The binder in this study covers a mixed patch on a haloacid dehalogenase-like hydrolase from Lachnospiraceae, or on what may be one domain of that protein. A helix with both greasy and charged side chains, a short strand and some largely polar loops make up most of this surface.

Target sequence: MQEKLKKIKVLFGDVDNTLLCLKMYNEAGKRIVGFEDANDWLKYNINNNAYIKCQAPRGVKNLIDDLHFNQGVKIYGLTECSNSFEYNSKYNRLRECYPGVFEHHGDLISTESRHKKVLIMKMIAERDGYNMDEIMFIDDSYTEIMEAFGAGILSMHTTEVMERFMK

Starting binder, a 74-residue minibinder: SSEENLSAVEIAMLMLKAMRLLKKPGGPSPEDREEARKLLDEYKRQKKKIGPDFEYFSNIFGDEDVEDVERQLK

Modelled complex:
């Protein structure tokens, strides 16, 4: 794994449940998120910037900070957004949670649900001259992970990132 | 088809295809240059049709990329 990480020049990370995660409970085990079901979360999030309640998971933040600041890796968020309010909400929260990493709006790439994330990564790889073994992708969708793996991209599910890079 | 609205990703693919034609080994043929021009014109047309939503979907290629392609087609 260390040898593969040394080749990486660019990382694409999913936002929801990867770069930014809700903290549902405090240290005492008391629920601090007031949503009753997933539909309430989605409806609230789209229109009300629920991302202010999200945090960078420690294992993901450790990976991102190490790759970016110690290895010079370019970091992109790669996310599906319903509207510009959701996009800007994600962008602003990423800037807060990952200081010095997301410095320009181009660092957060929005995609439409009908297009696979692997297509976007290949387009940017061609634009910027990256080889497939120089790309890392992290996401909480096994469908997206398997498609990126099939393209020769170092692809890691969010749960494996947390396991490997939690300190 | 050609009358359908393209997604921001599909629009970005038009620009990428134009750039591929212009980067061919040995340089683009006159036919390659004409096709790249058609792709660039379609890129511009489709970008205008998306309107405000394109602003946050269109961060793969920007105005500088359009200017670069136009310079190569001159």
């Amino acid at each position: 794994m260390q040898e593969k990480l040394k080749k990486i020049k660019v990382l694409f990370g999913d936002v929801d449940n990867t770069l930014l995660c809700l903290k549902m409970y405090n240290e005492a085990g008391k629920r601090i998120v007031g949503f009753e079901d997933a539909n309430d979360w989605l409806k609230y999030n789209i229109n009300n910037n629920a991302y202010i309640k999200c945090q960078a998971p420690r294992g993901v933040k450790n990976l991102i900070d190490d790759l970016h600041f110690n290895q010079g890796v370019k970091i992109y968020g790669l996310t599906e957004c319903s509207n510009s309010f959701e996009y800007n909400s994600k962008y602003n929260r990423l800037r807060e949670c990952y200081p010095g990493v997301f410095e320009h709006h181009g660092d957060l790439i929005s995609t439409e649900s009908r297009h696979k994330k692997v297509l976007i990564m290949k387009m940017i790889a061609e634009r910027d001259g990256y080889n497939m073994d120089e790309i890392m992708f992290i996401d909480d969708s096994y469908t997206e992970i398997m498609e990126a793996f099939g393209a020769g991209i170092l692809s890691m599910h969010t749960t494996e990132v947390m396991e490997r890079f939690m300190k | 088809s050609s009358e359908e609205n393209l997604s921001a990703v599909e629009i970005a693919m038009l620009m990428l295809k134009a750039m591929r034609l212009l980067k061919k080994p040995g340089g683009p043929s006159p036919e390659d240059r004409e096709e790249a021009r058609k792709l660039l014109d379609e890129y511009k047309r489709q970008k205008k049709k998306i309107g405000p939503d394109f602003e946050y979907f269109s961060n793969i290629f920007g105005d500088e990329d359009v200017e670069d392609v136009e310079r190569q087609l001159k």

On the target, the helix carries the hydrophobic Leu119, Ile120, Met123 and Ile124, followed by Glu126 and Arg127. The strand runs from Leu108 to Thr111 and leads into a loop bearing Glu112, Arg114 and His115. Another loop, Cys81 to Asn83, opens into a helix with Ser84 and Tyr87.

All structures here, and all verdicts on whether a substitution helps, hurts or leaves binding alone, come from computation and not from measurement. Each variant is built on the best design so far, called the reference, and compared with it. The first reference is the starting binder, which the modelling cannot place on the target with confidence.

## Position 8

With glycine in place of Ala8, near the start of the binder's first helix, predicted binding is essentially unchanged. Glycine removes a methyl group and usually makes a helix less stable, but no cost shows here. Neither design has a dependable placement on the target, so there are no contacts to compare. The reference keeps its alanine.

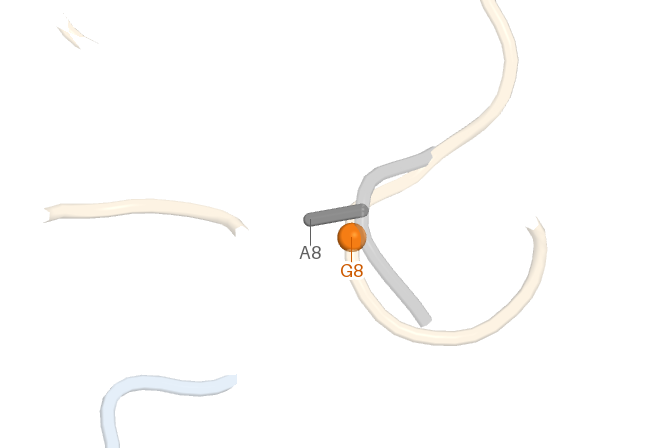
Glycine in place of binder Ala8, with the old side chain in gray and the new in orange; target residues, blue in these close-ups, are too distant to appear here. Dashes in these pictures mark polar contacts in a single prediction; the description keeps to bonds found in a majority of the models.

## Position 61

Valine in place of Phe61, in the loop between the binder's second and third helices, gives a predicted loss. A broad aromatic ring becomes a short, branched side chain. The smaller hydrophobic surface may be to blame, though with both poses uncertain the loss cannot be traced to any target residue. Phe61 stays.

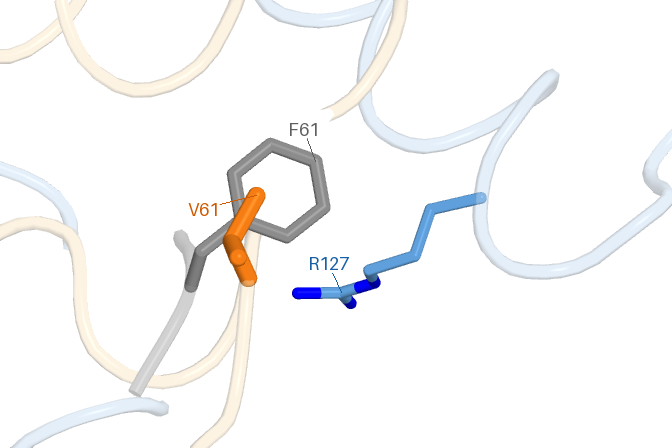
Valine in place of binder Phe61, shown with target Arg127.

## Position 60

One residue earlier in the same loop, the variant with glycine in place of Ile60 scores below the reference. Glycine removes the whole hydrophobic side chain and frees the backbone, and either effect could make the loop a poorer binding surface. The placement is still too unsure to distinguish them, and Ile60 is retained.

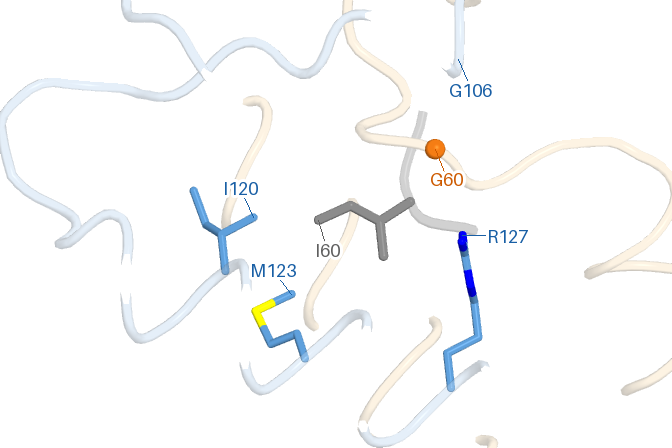
Glycine in place of binder Ile60, with target Gly106, Ile120, Met123 and Arg127.

## Position 12

Proline in place of Ala12, within the binder's first helix, leaves predicted affinity about where it was. Proline lacks the backbone NH that a helix uses for hydrogen bonding, so a penalty would be no surprise. A tie between two designs without a settled pose is weak evidence that it is harmless, and the substitution is not adopted.

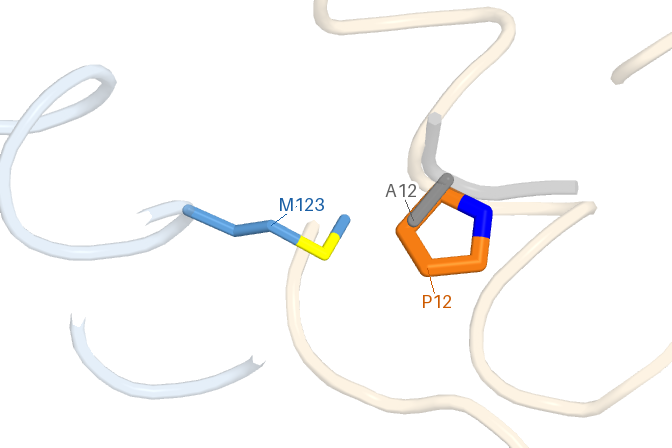
Proline in place of binder Ala12, with target Met123.

## Positions 56 and 57

Arginine in place of Tyr56 and leucine in place of Phe57 together make no real difference to predicted binding. The binder's loop gives up both aromatic rings for a positive charge and a smaller hydrophobic group. The complex remains poorly defined, so this says little about what the rings could do in a well-seated binder. The reference is unchanged.

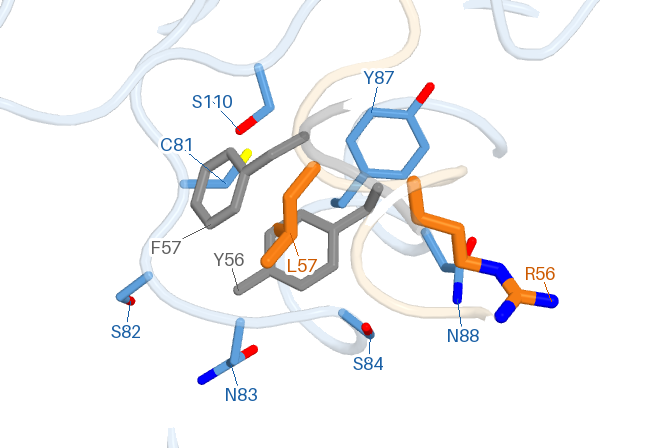
Arginine and leucine in place of binder Tyr56 and Phe57, with target residues including Asn83, Ser84, Tyr87 and Ser110.

## Positions 7, 9 and 20

This variant has tryptophan in place of Ser7, just ahead of the binder's first helix, and glutamine in place of Val9 and tyrosine in place of Arg20 within that helix. Predicted affinity is lower. A small hydroxyl side chain becomes a bulky ring, a hydrophobic one turns polar, and a positive charge disappears. With no trustworthy contacts, the blame cannot be divided, and all three are discarded.

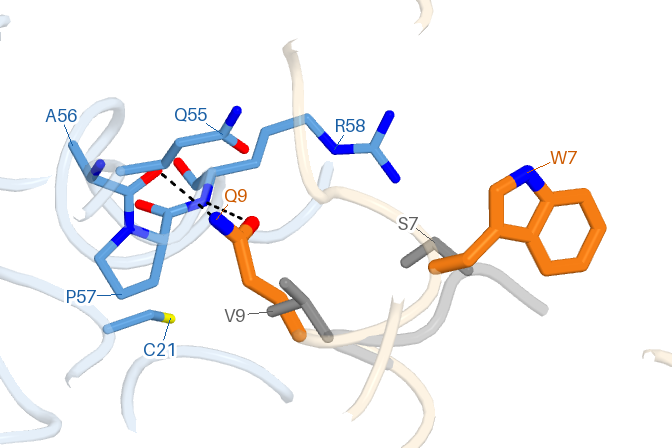
Tryptophan and glutamine in place of binder Ser7 and Val9, with the old binder laid onto the new pose and target Cys21, Gln55, Ala56, Pro57 and Arg58 drawn.

## Position 12 again

Predicted binding is reduced by valine in place of Ala12. Valine branches close to the backbone and suits helices less well than alanine, but that is an unconvincing explanation when proline made no difference at the same spot. The uncertain poses offer nothing better, and the binder keeps Ala12.

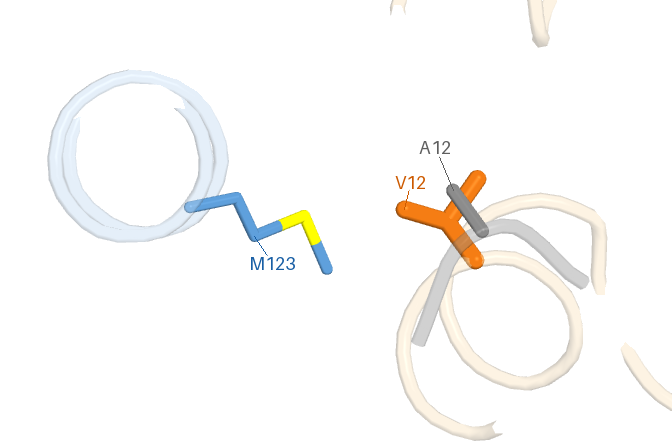
Valine in place of binder Ala12, with target Met123.

## Positions 12 and 16

Phenylalanine in place of Ala12, paired with methionine in place of Leu16, brings a predicted loss. The positions lie a turn apart on one face of the binder's first helix, which gains a large ring and a more flexible chain. Extra hydrophobic bulk evidently does not suffice to seat the binder, since the pose stays unresolved. Neither substitution is kept.

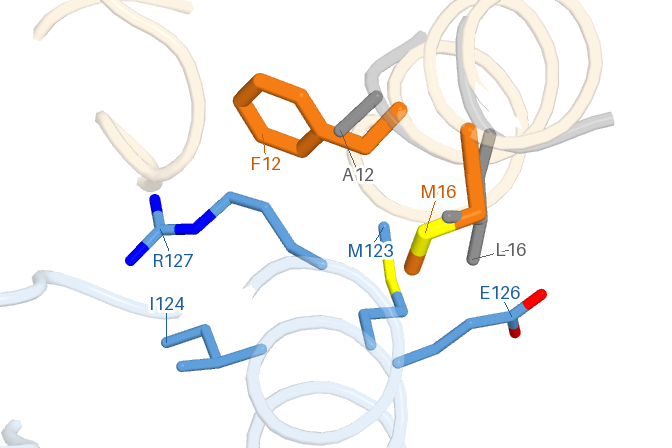
Phenylalanine and methionine in place of binder Ala12 and Leu16, with target Met123, Ile124, Glu126 and Arg127.

## Positions 12 and 56

Combining phenylalanine in place of Ala12 with threonine in place of Tyr56 yields a variant that scores below the reference. The binder gains a ring on its helix and loses one from its loop. Phe12 is common to this loss and the previous one, which makes it a suspect, but it is not tested alone and no reliable pose supports the suspicion. The pair is dropped.

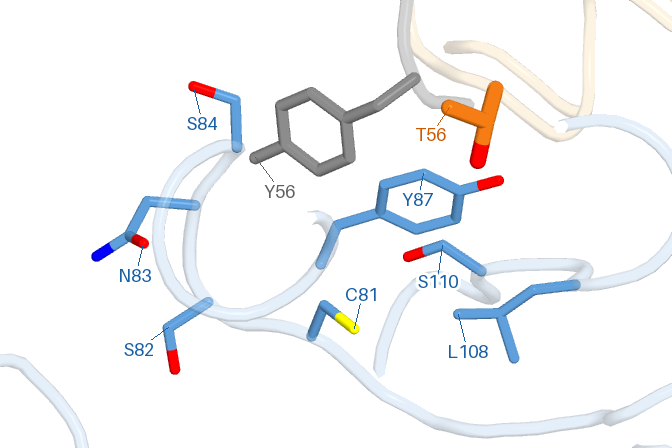
Threonine in place of binder Tyr56, with target residues including Asn83, Ser84, Tyr87 and Ser110.

## Positions 8 and 57

With leucine in place of Ala8 and glycine in place of Phe57, predicted binding holds about level. The binder's first helix gains hydrophobic bulk while its loop loses a side chain entirely. The effects could be small or could cancel, and the still doubtful placement cannot tell us which. The starting binder remains the reference.

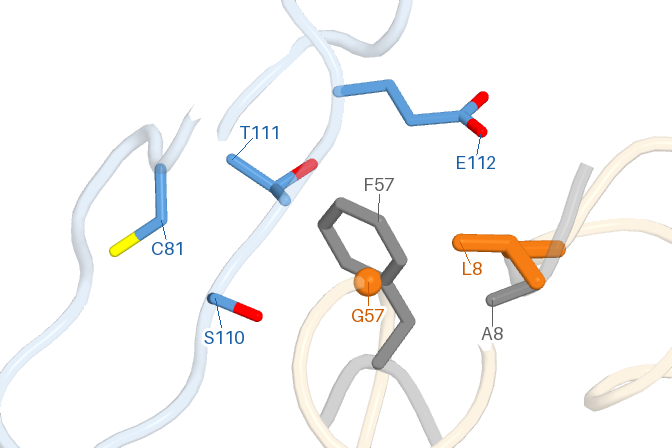
Leucine and glycine in place of binder Ala8 and Phe57, with target Cys81, Ser110, Thr111 and Glu112.

## Position 65

Histidine in place of Asp65, in the binder's third helix, produces a predicted gain. The complex now has a well-defined pose, in which binder His65 rests against target Arg127.

Aspartate might seem the natural partner for arginine, yet it gave no dependable arrangement. A histidine ring can lie against arginine's flat guanidinium group or its aliphatic stem, and it is easier to shield from water than a carboxylate. That may be why it suits this site. His65 goes into the new reference.

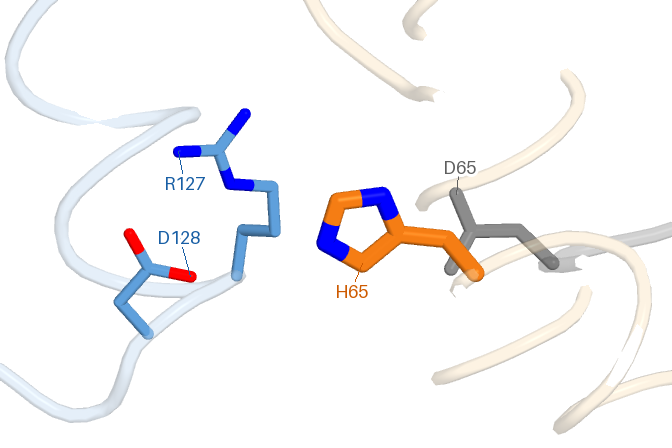
Histidine in place of binder Asp65, with target Arg127 and Asp128.

## Position 19

Predicted affinity is higher with arginine in place of Met19, in the binder's first helix. The methionine had no consistent contact with the target, whereas the arginine donates a hydrogen bond to the backbone of target Arg127. Its long side chain can reach a backbone carbonyl and offer it a polar partner, which methionine cannot do.

Elsewhere, binder Val9 now meets target Met123 and binder Tyr56 meets target Ser84, so the benefit may include better seating overall. Arg19 is carried forward.

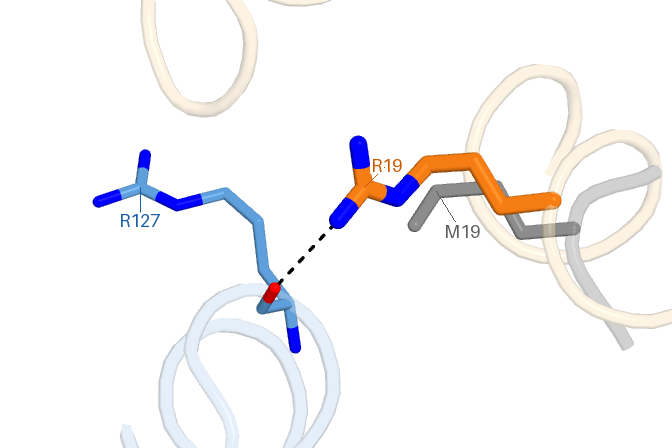
Arginine in place of binder Met19, with target Arg127.

## Position 57

Glutamine in place of Phe57, in the binder's loop, causes a large predicted loss. The phenylalanine lay against target Asn83 and Ser84, while the glutamine sits against target Ser110.

Its neighbours suffer as well. Binder Tyr56 loses both its contact with target Ser84 and its backbone hydrogen bond to target Ser110, and binder Asn59 no longer hydrogen-bonds to target Tyr87. A new contact between binder Glu10 and target His115 does not compensate. In this particular design, the ring appears to help hold the loop in position, and Phe57 stays in the reference.

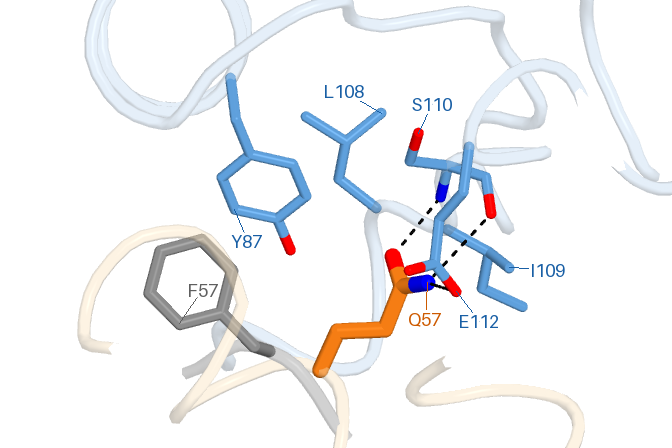
Glutamine in place of binder Phe57, with the old binder laid onto the new pose and target Tyr87, Leu108, Ile109, Ser110 and Glu112 drawn.

## Positions 10 and 55

Aspartate in place of Glu10, in the binder's first helix, and asparagine in place of Glu55, in its loop, together improve predicted binding. Position 10 has no persistent target contact before or after, and position 55 only grazes target Tyr87 in both designs.

Both side chains get shorter and one negative charge is removed, but the contacts do not explain the gain or show which substitution matters. Both enter the reference.

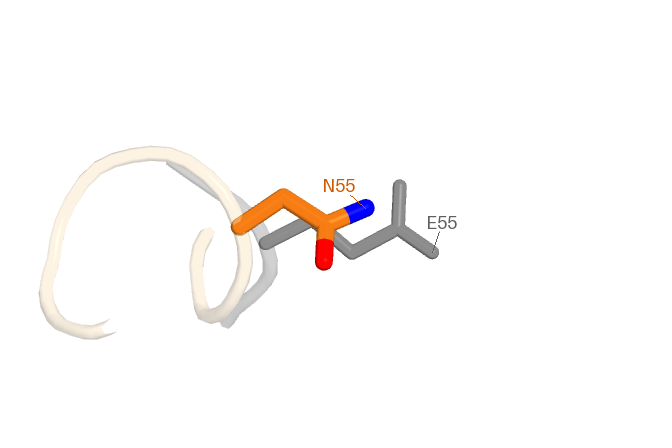
Asparagine in place of binder Glu55, with no target residue near enough to draw.

## Positions 9, 56 and 61

Here the binder has serine in place of Val9, tryptophan in place of Tyr56 and methionine in place of Phe61. The variant scores far below the reference and can no longer be placed reliably on the target.

In the reference, binder Val9 nestles among target His115, Leu119, Ile120 and Met123. Binder Tyr56 lies against target Asn83, Ser84 and Tyr87, with a backbone hydrogen bond to target Ser110, and binder Phe61 leans on target Arg127. Serine is a poor match for a greasy patch, tryptophan needs more room than tyrosine, and methionine has no flat face to offer arginine. Any of these could contribute to the loss, and none is kept.

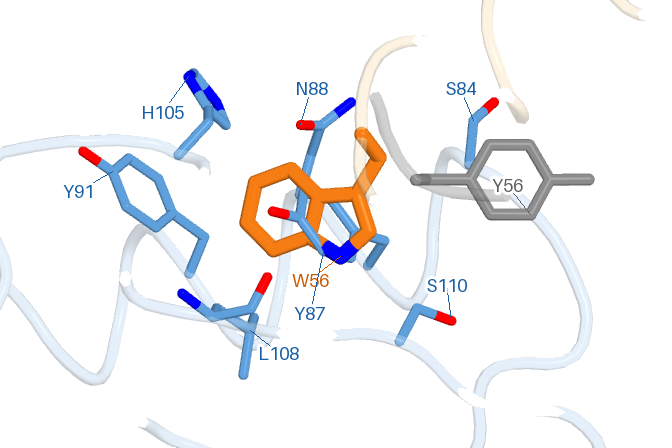
Tryptophan in place of binder Tyr56, with the variant laid onto the earlier design's pose and target residues including Ser84, Tyr87, Tyr91 and Ser110 drawn.

## Positions 12, 50 and 57

Glutamine in place of Ala12, phenylalanine in place of Ile50 and glutamine in place of Phe57 add up to a predicted gain. On the binder's first helix, Ala12 sat against target Met123, which Gln12 only brushes. Position 50, in the second helix, makes no lasting target contact with either residue. In the loop, Phe57 had come to lie against target Glu112, whereas Gln57 rests on target Ser82 and hydrogen-bonds to its backbone, a good use of an amide beside a polar loop.

Binder Ser7 also gains a hydrogen bond to target Glu112, and binder Asp53 reaches target Asn83. Binder Val9 picks up target Glu112 while losing Leu119.

Glutamine at 57 brought a large predicted loss on its own in an earlier reference, so its effect seems to depend on the surrounding sequence. No single substitution can take the credit here, and all three are carried forward.

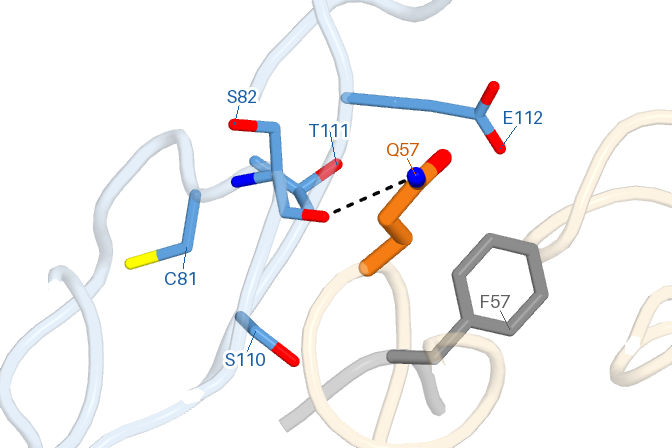
Glutamine in place of binder Phe57, with target Cys81, Ser82, Ser110, Thr111 and Glu112.

## Position 74

With arginine in place of Lys74, the binder's C-terminal residue, predicted affinity is higher. The positive charge is preserved, and neither side chain keeps up a contact with the target. The only change at the interface is that binder Tyr56 loses its backbone hydrogen bond to target Ser110, so the contacts leave this gain unexplained. Arg74 joins the reference.

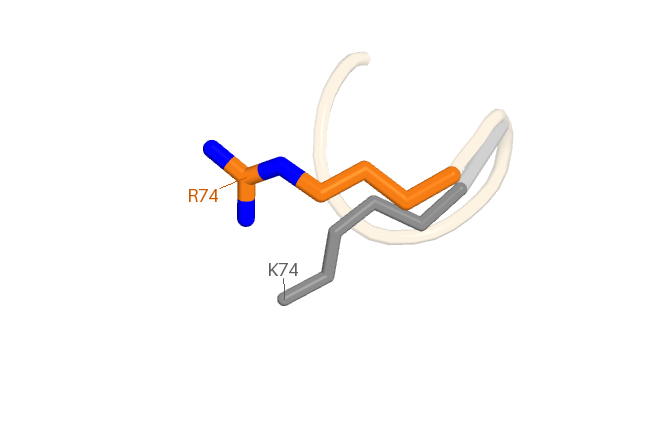
Arginine in place of binder Lys74, with no target residue within drawing range.

## Position 8 again

Histidine in place of Ala8 sharply reduces predicted binding. The binder's alanine made only glancing contact with target Glu112, and the histidine forms a backbone hydrogen bond to it. Binder Val9 adds contacts with target Lys116 and Leu119, and binder Tyr56 with target Cys81.

However, the stretch leading into the first helix loses much of its hold. Binder Asn5 gives up its backbone hydrogen bond to target Arg114, and binder Ser7 loses its contact with that arginine and its hydrogen bond to target His115. Histidine plausibly shifts this end of the binder, at a cost the new contacts do not repay. The earlier neutral results with glycine and leucine came before the pose had settled, so they neither confirm nor exclude a size limit. Ala8 stays.

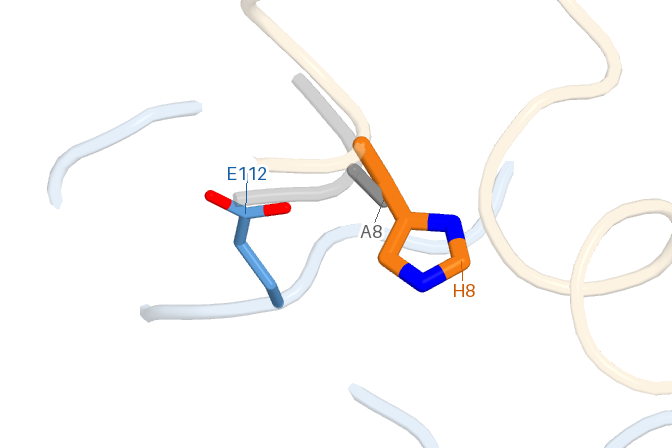
Histidine in place of binder Ala8, with target Glu112.

## What this target wants

The best design overall is the reference that gained Arg74. It scores far above the starting binder and has a confidently modelled interface. Its substitutions are Asp10, Gln12, Arg19, Phe50, Asn55, Gln57, His65 and Arg74.

Final binder: SSEENLSAVDIQMLMLKARRLLKKPGGPSPEDREEARKLLDEYKRQKKKFGPDFNYQSNIFGDEHVEDVERQLR

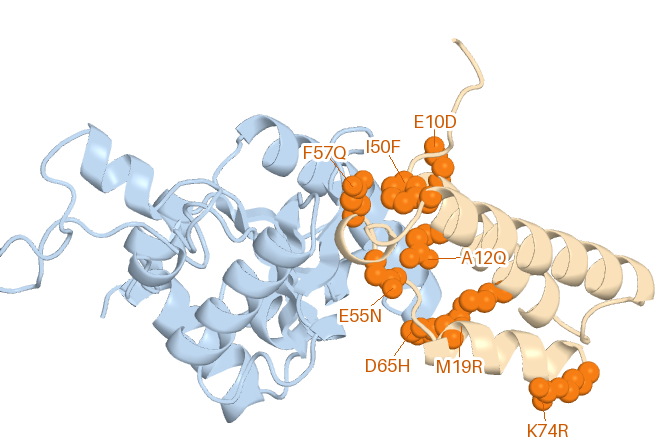
The whole final complex, with the target in pale blue, the binder in pale orange and the side chains that differ from the start as orange spheres.

The predictions favor hydrophobic side chains against the target's greasy helix. Binder Val9 covers target Ile120, binder Met13 and Leu16 meet target Met123, and binder Ile60 contacts both of these and target Ile124. At the charged end of that helix, they favor rings at binder positions 61 and 65 against target Arg127, and a long hydrogen-bond donor at 19 for its backbone. Binder Arg20 adds a salt bridge to target Glu126. The support is most direct at positions 19, 60, 61 and 65, which were each changed alone.

Along the target's strand and loops, the modelled interface relies mostly on polar groups and backbone. Binder Asn55, Ser58 and Asn59 hydrogen-bond to target Ser110, with Asn59 also bonding to target Tyr87 and the backbone of Leu108. Binder Gln57 links to the backbones of target Ser82 and Thr111, while the ring of binder Tyr56 covers target Asn83, Ser84 and Tyr87. Near the binder's N-terminus, Asn5, Ser7 and Asp10 provide compact polar anchors for the target loop bearing Glu112, Arg114 and His115.

The predictions argue against shrinking binder Ile60 or Phe61, against histidine at 8, against valine and possibly phenylalanine at 12, and against replacing Val9, Tyr56 and Phe61 together. They favor glutamine at 57 only in the company of other substitutions, and they disfavor gaining a local contact at the expense of the hydrogen bonds around it.